The binder covered an alanine-rich helix and the neighbouring strands of a bacterial DUF1330 domain-containing protein, a surface where small and aromatic side chains sit among several arginines. Every structure and binding outcome here was computed by a prediction model, and none was measured.

Target sequence: MPKGYWVTSYRSVTDEAALARYAALAGPAIEACGGRFLARGEAAQAYEDGVHQRIVIIEFESVERAMAAYQSPEYQAALAVLGNSAERDVRIVSGV

Starting minibinder, 63 residues: SQAILDVAVKYLTEHDEEAKKMTPEELVEVNKGLQREQGVPTSESQEFKDMLKRLQENILNPP

Here is the predicted structure of the unmutated complex.
């Protein structure tokens, strides 16, 4: 059964304190839903339209599990704390 | 209501540069001081120390 991958590319952060509060809530929410962080940190390199910002890759047992984590009450609470304090591209894709 | 987590989150988010460099023991001591200032019960359990370390990791590397 293919894994699910939650991929976040940050574009900008305008409120670091809000991001930190989001992170405090989001990390546990994601892990409670079975998320495993494979990559997290500043982009080591950006090509083409890539941005020198944070990129995160989280592995789940399936695309459905990744979607459930995003939709969970706990993660949604974290998103409310983040608000508009970061611009992000968040996509979920199936592994091979 | 008792909010040991809220005290830790507030400190770590307001002092992230300093907190990034702290050991779990240092974080425990700072947070005990803050807990006393805010009138919440203090904790020194290994469970609390582990929570602070995971919290620090998540704030250092936002999801």
């Amino acid at each position: 059964m293919p894994k699910g991958y939650w991929v976040t590319s940050y574009r900008s952060v305008t409120d670091e304190a809000a991001l930190a509060r989001y992170a405090a809530l989001a990390g546990p929410a994601i892990e409670a839903c079975g998320g495993r962080f494979l990559a997290r940190g500043e982009a080591a390199q950006a090509y083409e339209d890539g941005v020198h910002q944070r990129i995160v890759i989280i592995e789940f047992e399936s695309v459905e599990r990744a979607m459930a984590a995003y939709q969970s009450p706990e993660y949604q609470a974290a998103l409310a704390v983040l608000g508009n304090s970061a611009e992000r591209d968040v996509r979920i894709v199936s592994g091979v | 209501s008792q909010a040991i987590l809220d005290v830790a989150v507030k400190y770590l988010t307001e002092h992230d540069e300093e907190a990034k460099k702290m050991t779990p023991e240092e974080l425990v001591e700072v947070n005990k001081g803050l807990q006393r200032e805010q009138g919440v019960p203090t904790s020194e359990s290994q469970e609390f120390k582990d929570m602070l370390k995971r919290l620090q990791e998540n704030i250092l590397n936002p999801p």

At the start, V9 and T13 from binder helix 1 and L55 and I59 from helix 4 covered target A20 and A24. Binder R54 paired with target E31, and N58 hydrogen-bonded to target R40. In the binder's tail, N61 engaged target R40 and R54, P62 lay against target L19, A23 and R54, and P63 nestled among target Y22, A23, A26, I30 and F37. Each mutant was built on the running best and compared with it, and all substitutions refer to the binder.

P62V ranked worse. With the tail proline gone from its seat on target L19, A23 and R54, the binder could not be placed reliably. Proline restricts the backbone, so it may have helped shape the tail.

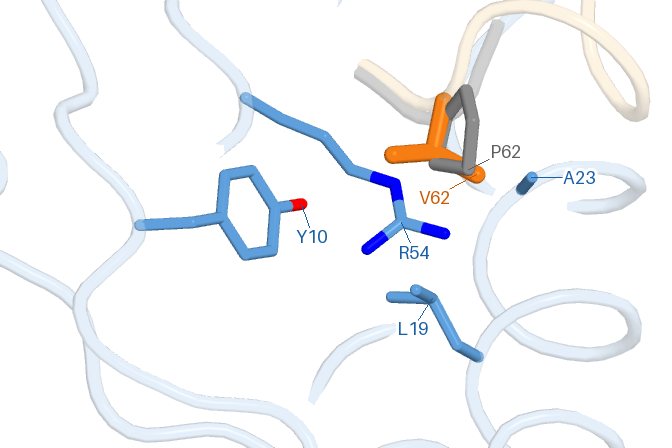
P62V beside target Y10, L19, A23 and R54, with the old side chain gray, the new one orange and target residues blue. These views use one predicted model apiece and draw its polar contacts as dashes; the text counts only contacts that most of the models share.

I59L increased predicted affinity and was carried forward. Leucine kept target A20 but gave up A24. Meanwhile, binder L55 shifted from target A24 to P28, N58 reached target G27, and D16 replaced T13 against target A20, so the benefit may have come from this wider rearrangement.

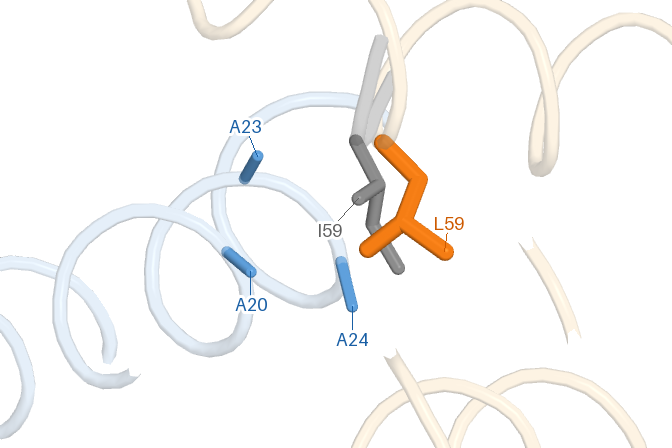
I59L with target A20, A23 and A24.

L55M was predicted to destabilize the complex. Both side chains rested on target P28, so the contacts did not explain the loss.

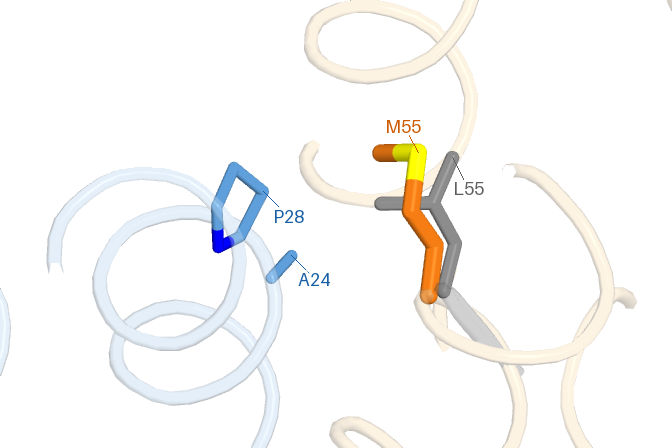
L55M near target A24 and P28.

Q2E+D16R+L59I ranked far better and became the running best. Position 2 made no lasting contact either way, and the restored isoleucine still touched target A20. In helix 2, position 16 traded packing on target A20 for a seemingly unfavorable approach to positively charged target R54. The likelier gain was in helix 1, where D6 formed a salt bridge with target R21 and V9 settled onto target A17 and A20, while helix 4 released target G27 and P28. No single substitution could be credited.

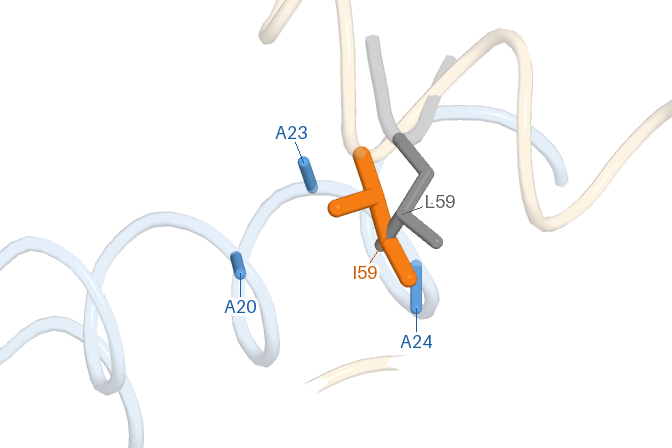
L59I with target A20, A23 and A24.

V9N+T13R+N61D sharply decreased predicted affinity and left no trustworthy pose. V9 had covered target A17, A20 and R21, T13 had only grazed that helix, and N61 had hydrogen-bonded to target R40 and R54. Aspartate might seem suited to those arginines, but any benefit could have been masked by putting a polar residue against the alanines.

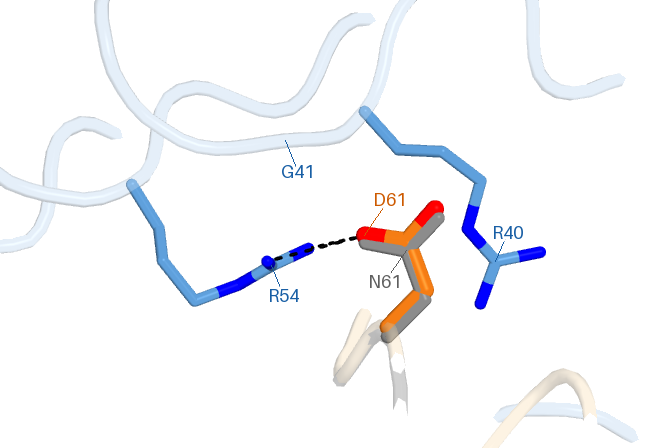
N61D beside target R40, G41 and R54.

N31Q+L55M was predicted to stabilize the complex, and both substitutions were kept. Position 31 in helix 3 had no stable contact before or after. M55 only brushed target A24, where leucine had packed, and binder I59 took up that contact. Methionine had ranked worse earlier, so either the changed background or Q31 presumably mattered.

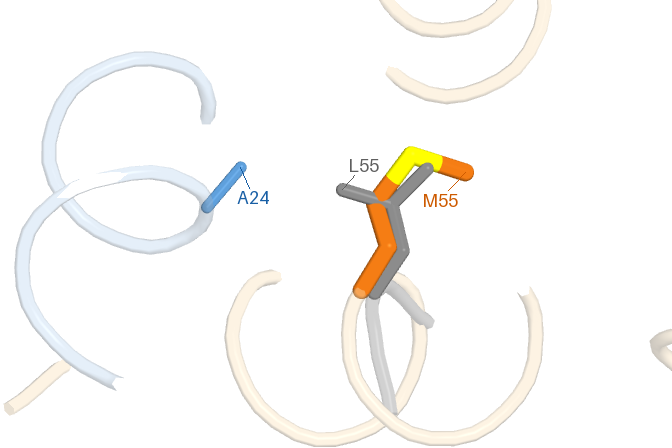
L55M next to target A24.

V9W+I59M+N61Q ranked far worse, with no dependable placement. V9 and I59 had fitted against the target's alanines, and N61 had linked target R40 and R54. All three replacements reach farther, which may have disrupted a close fit.

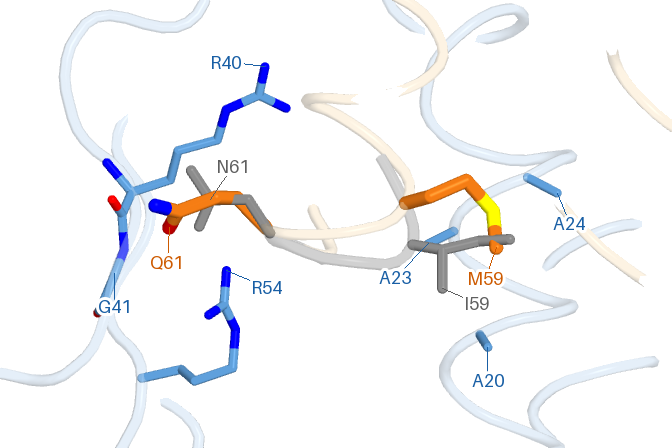
N61Q and I59M with target A20, A23, A24, R40 and R54.

D6N+I59V decreased predicted affinity. The salt bridge to target R21 became a hydrogen bond, and valine, one carbon smaller than isoleucine, held target A20 but lost A24.

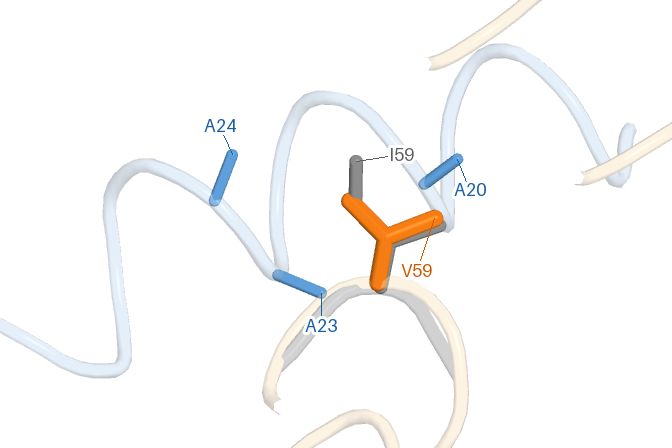
I59V facing target A20, A23 and A24.

D6N alone left predicted affinity about the same and was not kept. A hydrogen bond to target R21 apparently served as well as the salt bridge, which pointed to I59V as the likely cause of the preceding loss.

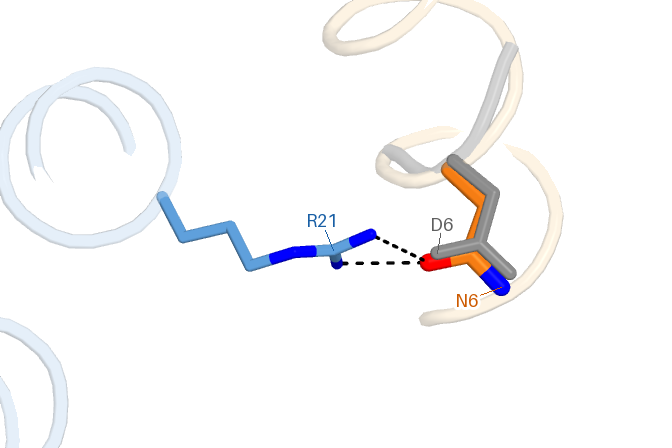
D6N beside target R21.

E57L ranked level with the running best, which stayed in place. This helix 4 glutamate had no consistent partner, and leucine merely skimmed target R40, probably burying too little surface to matter.

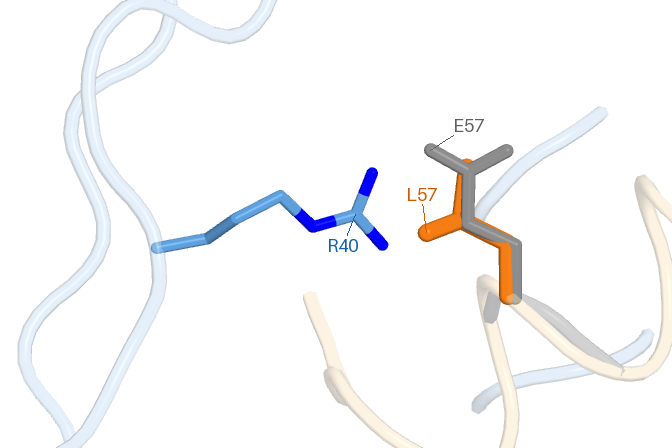
E57L near target R40.

V9S+I59T+P63D was predicted to destabilize the complex severely, and no convincing pose emerged. V9 and I59 had covered the target's helical alanines, while P63 had packed against target Y22, A23, A26 and F37. Burying polar groups on such surfaces costs them their bonds to water, a plausible penalty at any of the three positions.

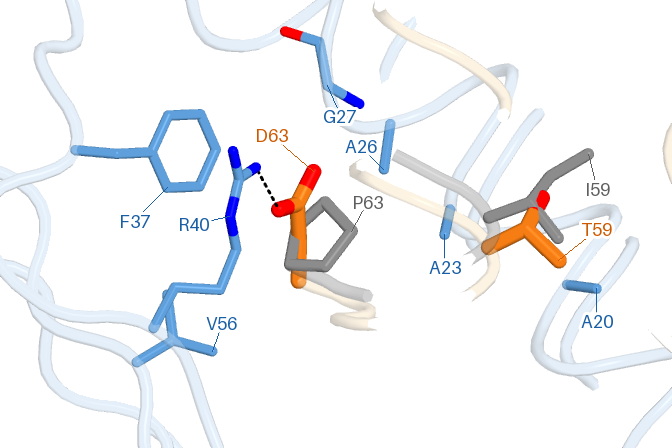
P63D and I59T with target A20, A23, A26, F37 and R40.

P62E greatly decreased predicted affinity, and the binder's position became uncertain. Proline had packed against target L19, A23 and R54, with a backbone hydrogen bond to that arginine. Glutamate offered a complementary charge, but this spot seemed to prefer a compact, nonpolar residue.

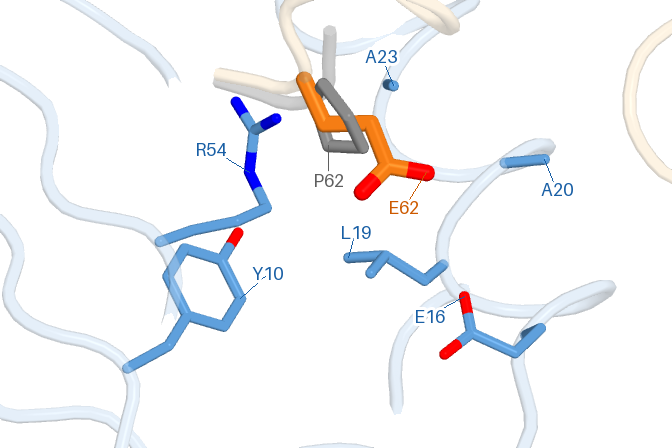
P62E among target Y10, E16, L19, A20, A23 and R54.

E2V+N61Y+P63V ranked worse. Position 2 lost a faint contact with target R21, while V63 reproduced the proline's contacts. Y61 held target R40 but lost the hydrogen bond to target R54, and neighbouring P62 lost its own bond there, along with its packing on target L19 and A23. Binder R16 also approached the like charge of target R54. New bonds from E57 and P62 to target R40 apparently did not compensate.

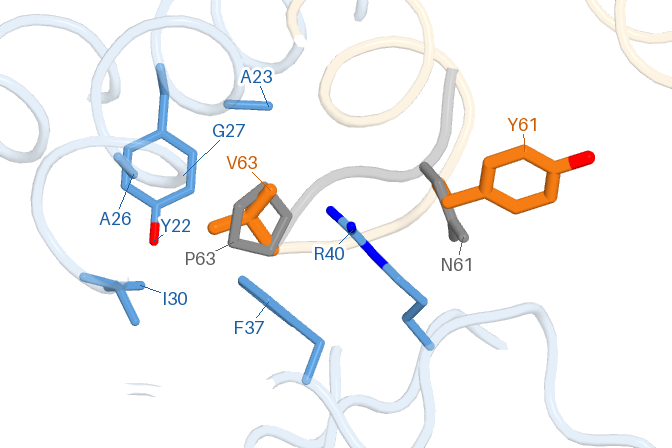
P63V and N61Y with target Y22, A23, A26, F37 and R40.

N58V+L60W+P62W ranked far worse and could not be positioned with confidence. N58 had touched target A23 and made a hydrogen bond to target R40, which valine's side chain cannot form. L60 had hardly reached target R54, and tryptophan may have been too bulky for the space P62 occupied.

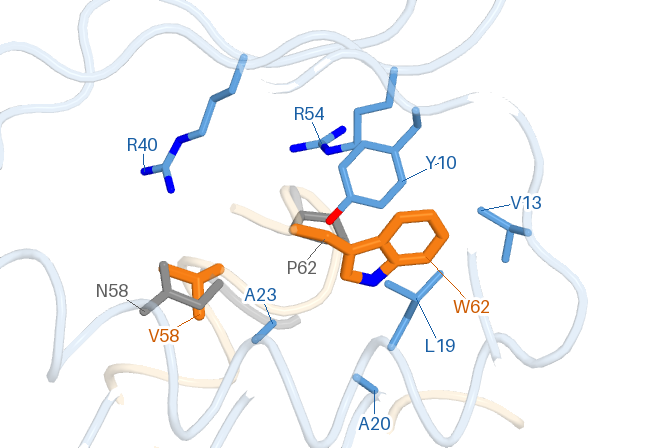
P62W and N58V with target Y10, L19, A23, R40 and R54.

R16K+P62V lowered predicted affinity. Lysine turned a glancing contact with target E16 into a salt bridge. V62 kept the proline's contacts and added target Y22, but binder P63 lost that tyrosine. The tail could therefore dock with valine, although both mutants carrying it suggested a preference for proline.

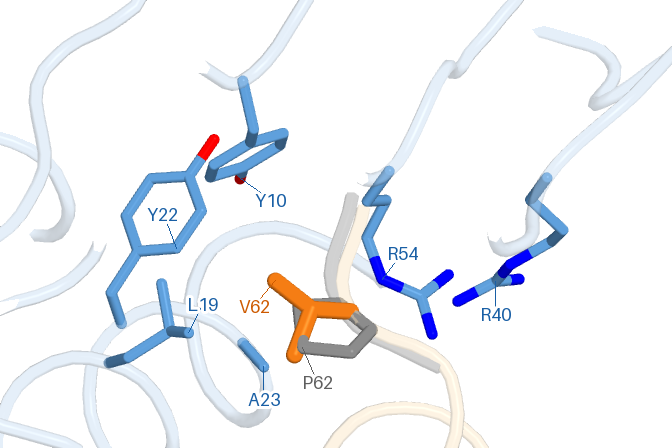
P62V among target Y10, L19, Y22, A23, R40 and R54.

L5E+P62E+P63M was predicted to destabilize the complex strongly, leaving no reliable pose. L5 in helix 1 had leaned on target R21, and the two prolines had covered the patch containing target L19, Y22 and F37. P62E had caused a large loss alone and might have been sufficient here.

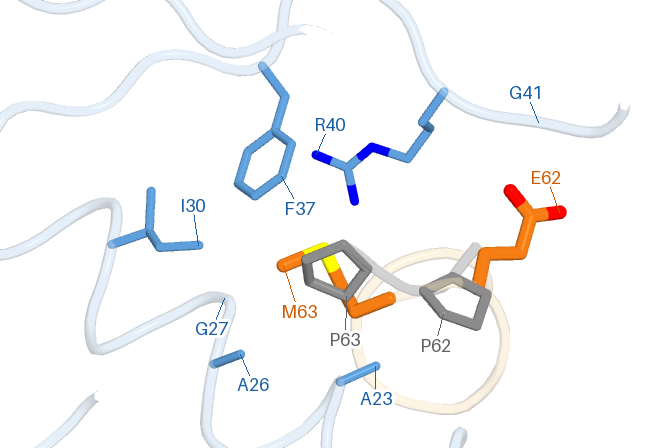
P63M and P62E with target A23, A26, I30, F37 and R40.

Q35M left the ranking essentially unchanged and was not adopted. Neither side chain at this helix 3 position made sustained contact with the target.

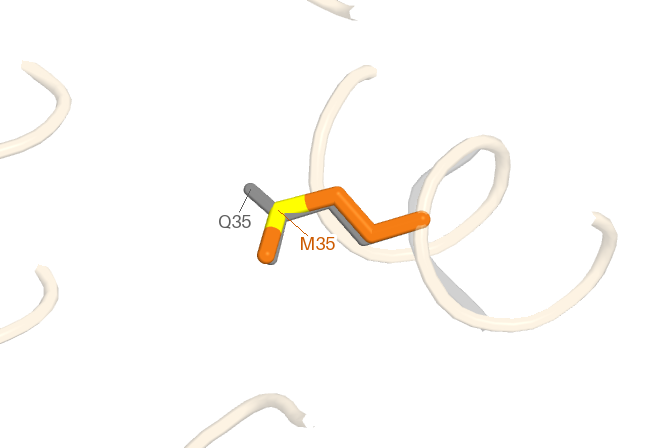
Q35M, with no target residue close enough to be drawn.

The best design overall was the one produced by N31Q+L55M. It differed from the start by Q2E+D16R+N31Q+L55M, ranked far better, and had a confidently predicted interface.

Final sequence: SEAILDVAVKYLTEHREEAKKMTPEELVEVQKGLQREQGVPTSESQEFKDMLKRMQENILNPP

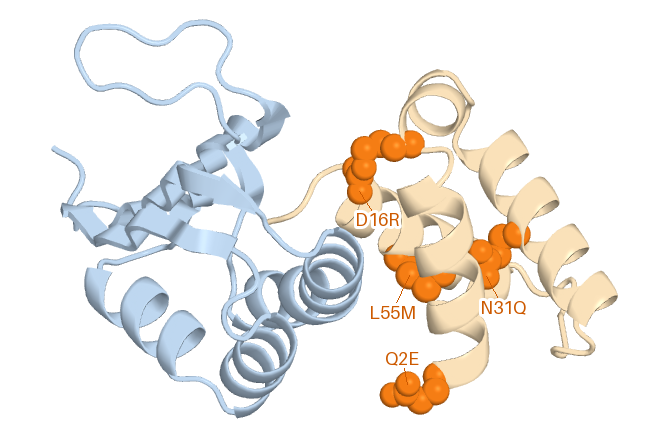
The final complex, with the target pale blue, the binder pale orange and side chains that differ from the start as orange spheres.

None of the four retained substitutions ended up as a main contact, so they probably acted indirectly. Against the target's helical alanines, the predictions favored medium-sized, branched hydrophobic residues: binder V9 on target A17, A20 and R21, and I59 on target A20 and A24, with leucine preferred at 59 in the starting background. Around these, they favored T13 against target E16, and L5 plus aspartate or asparagine at position 6 against target R21.

Near the C terminus, the predictions favored short amides, binder N58 and N61, to hydrogen-bond with target R40 and R54. They also favored P62 against target L19, A23 and R54, and a compact nonpolar residue such as P63 beside target Y22 and F37. The clearest thing to avoid was replacing P62, especially with glutamate. Polar or bulkier residues at 9 and 59 and replacements of N61 also looked unfavorable, although that evidence came only from combined substitutions.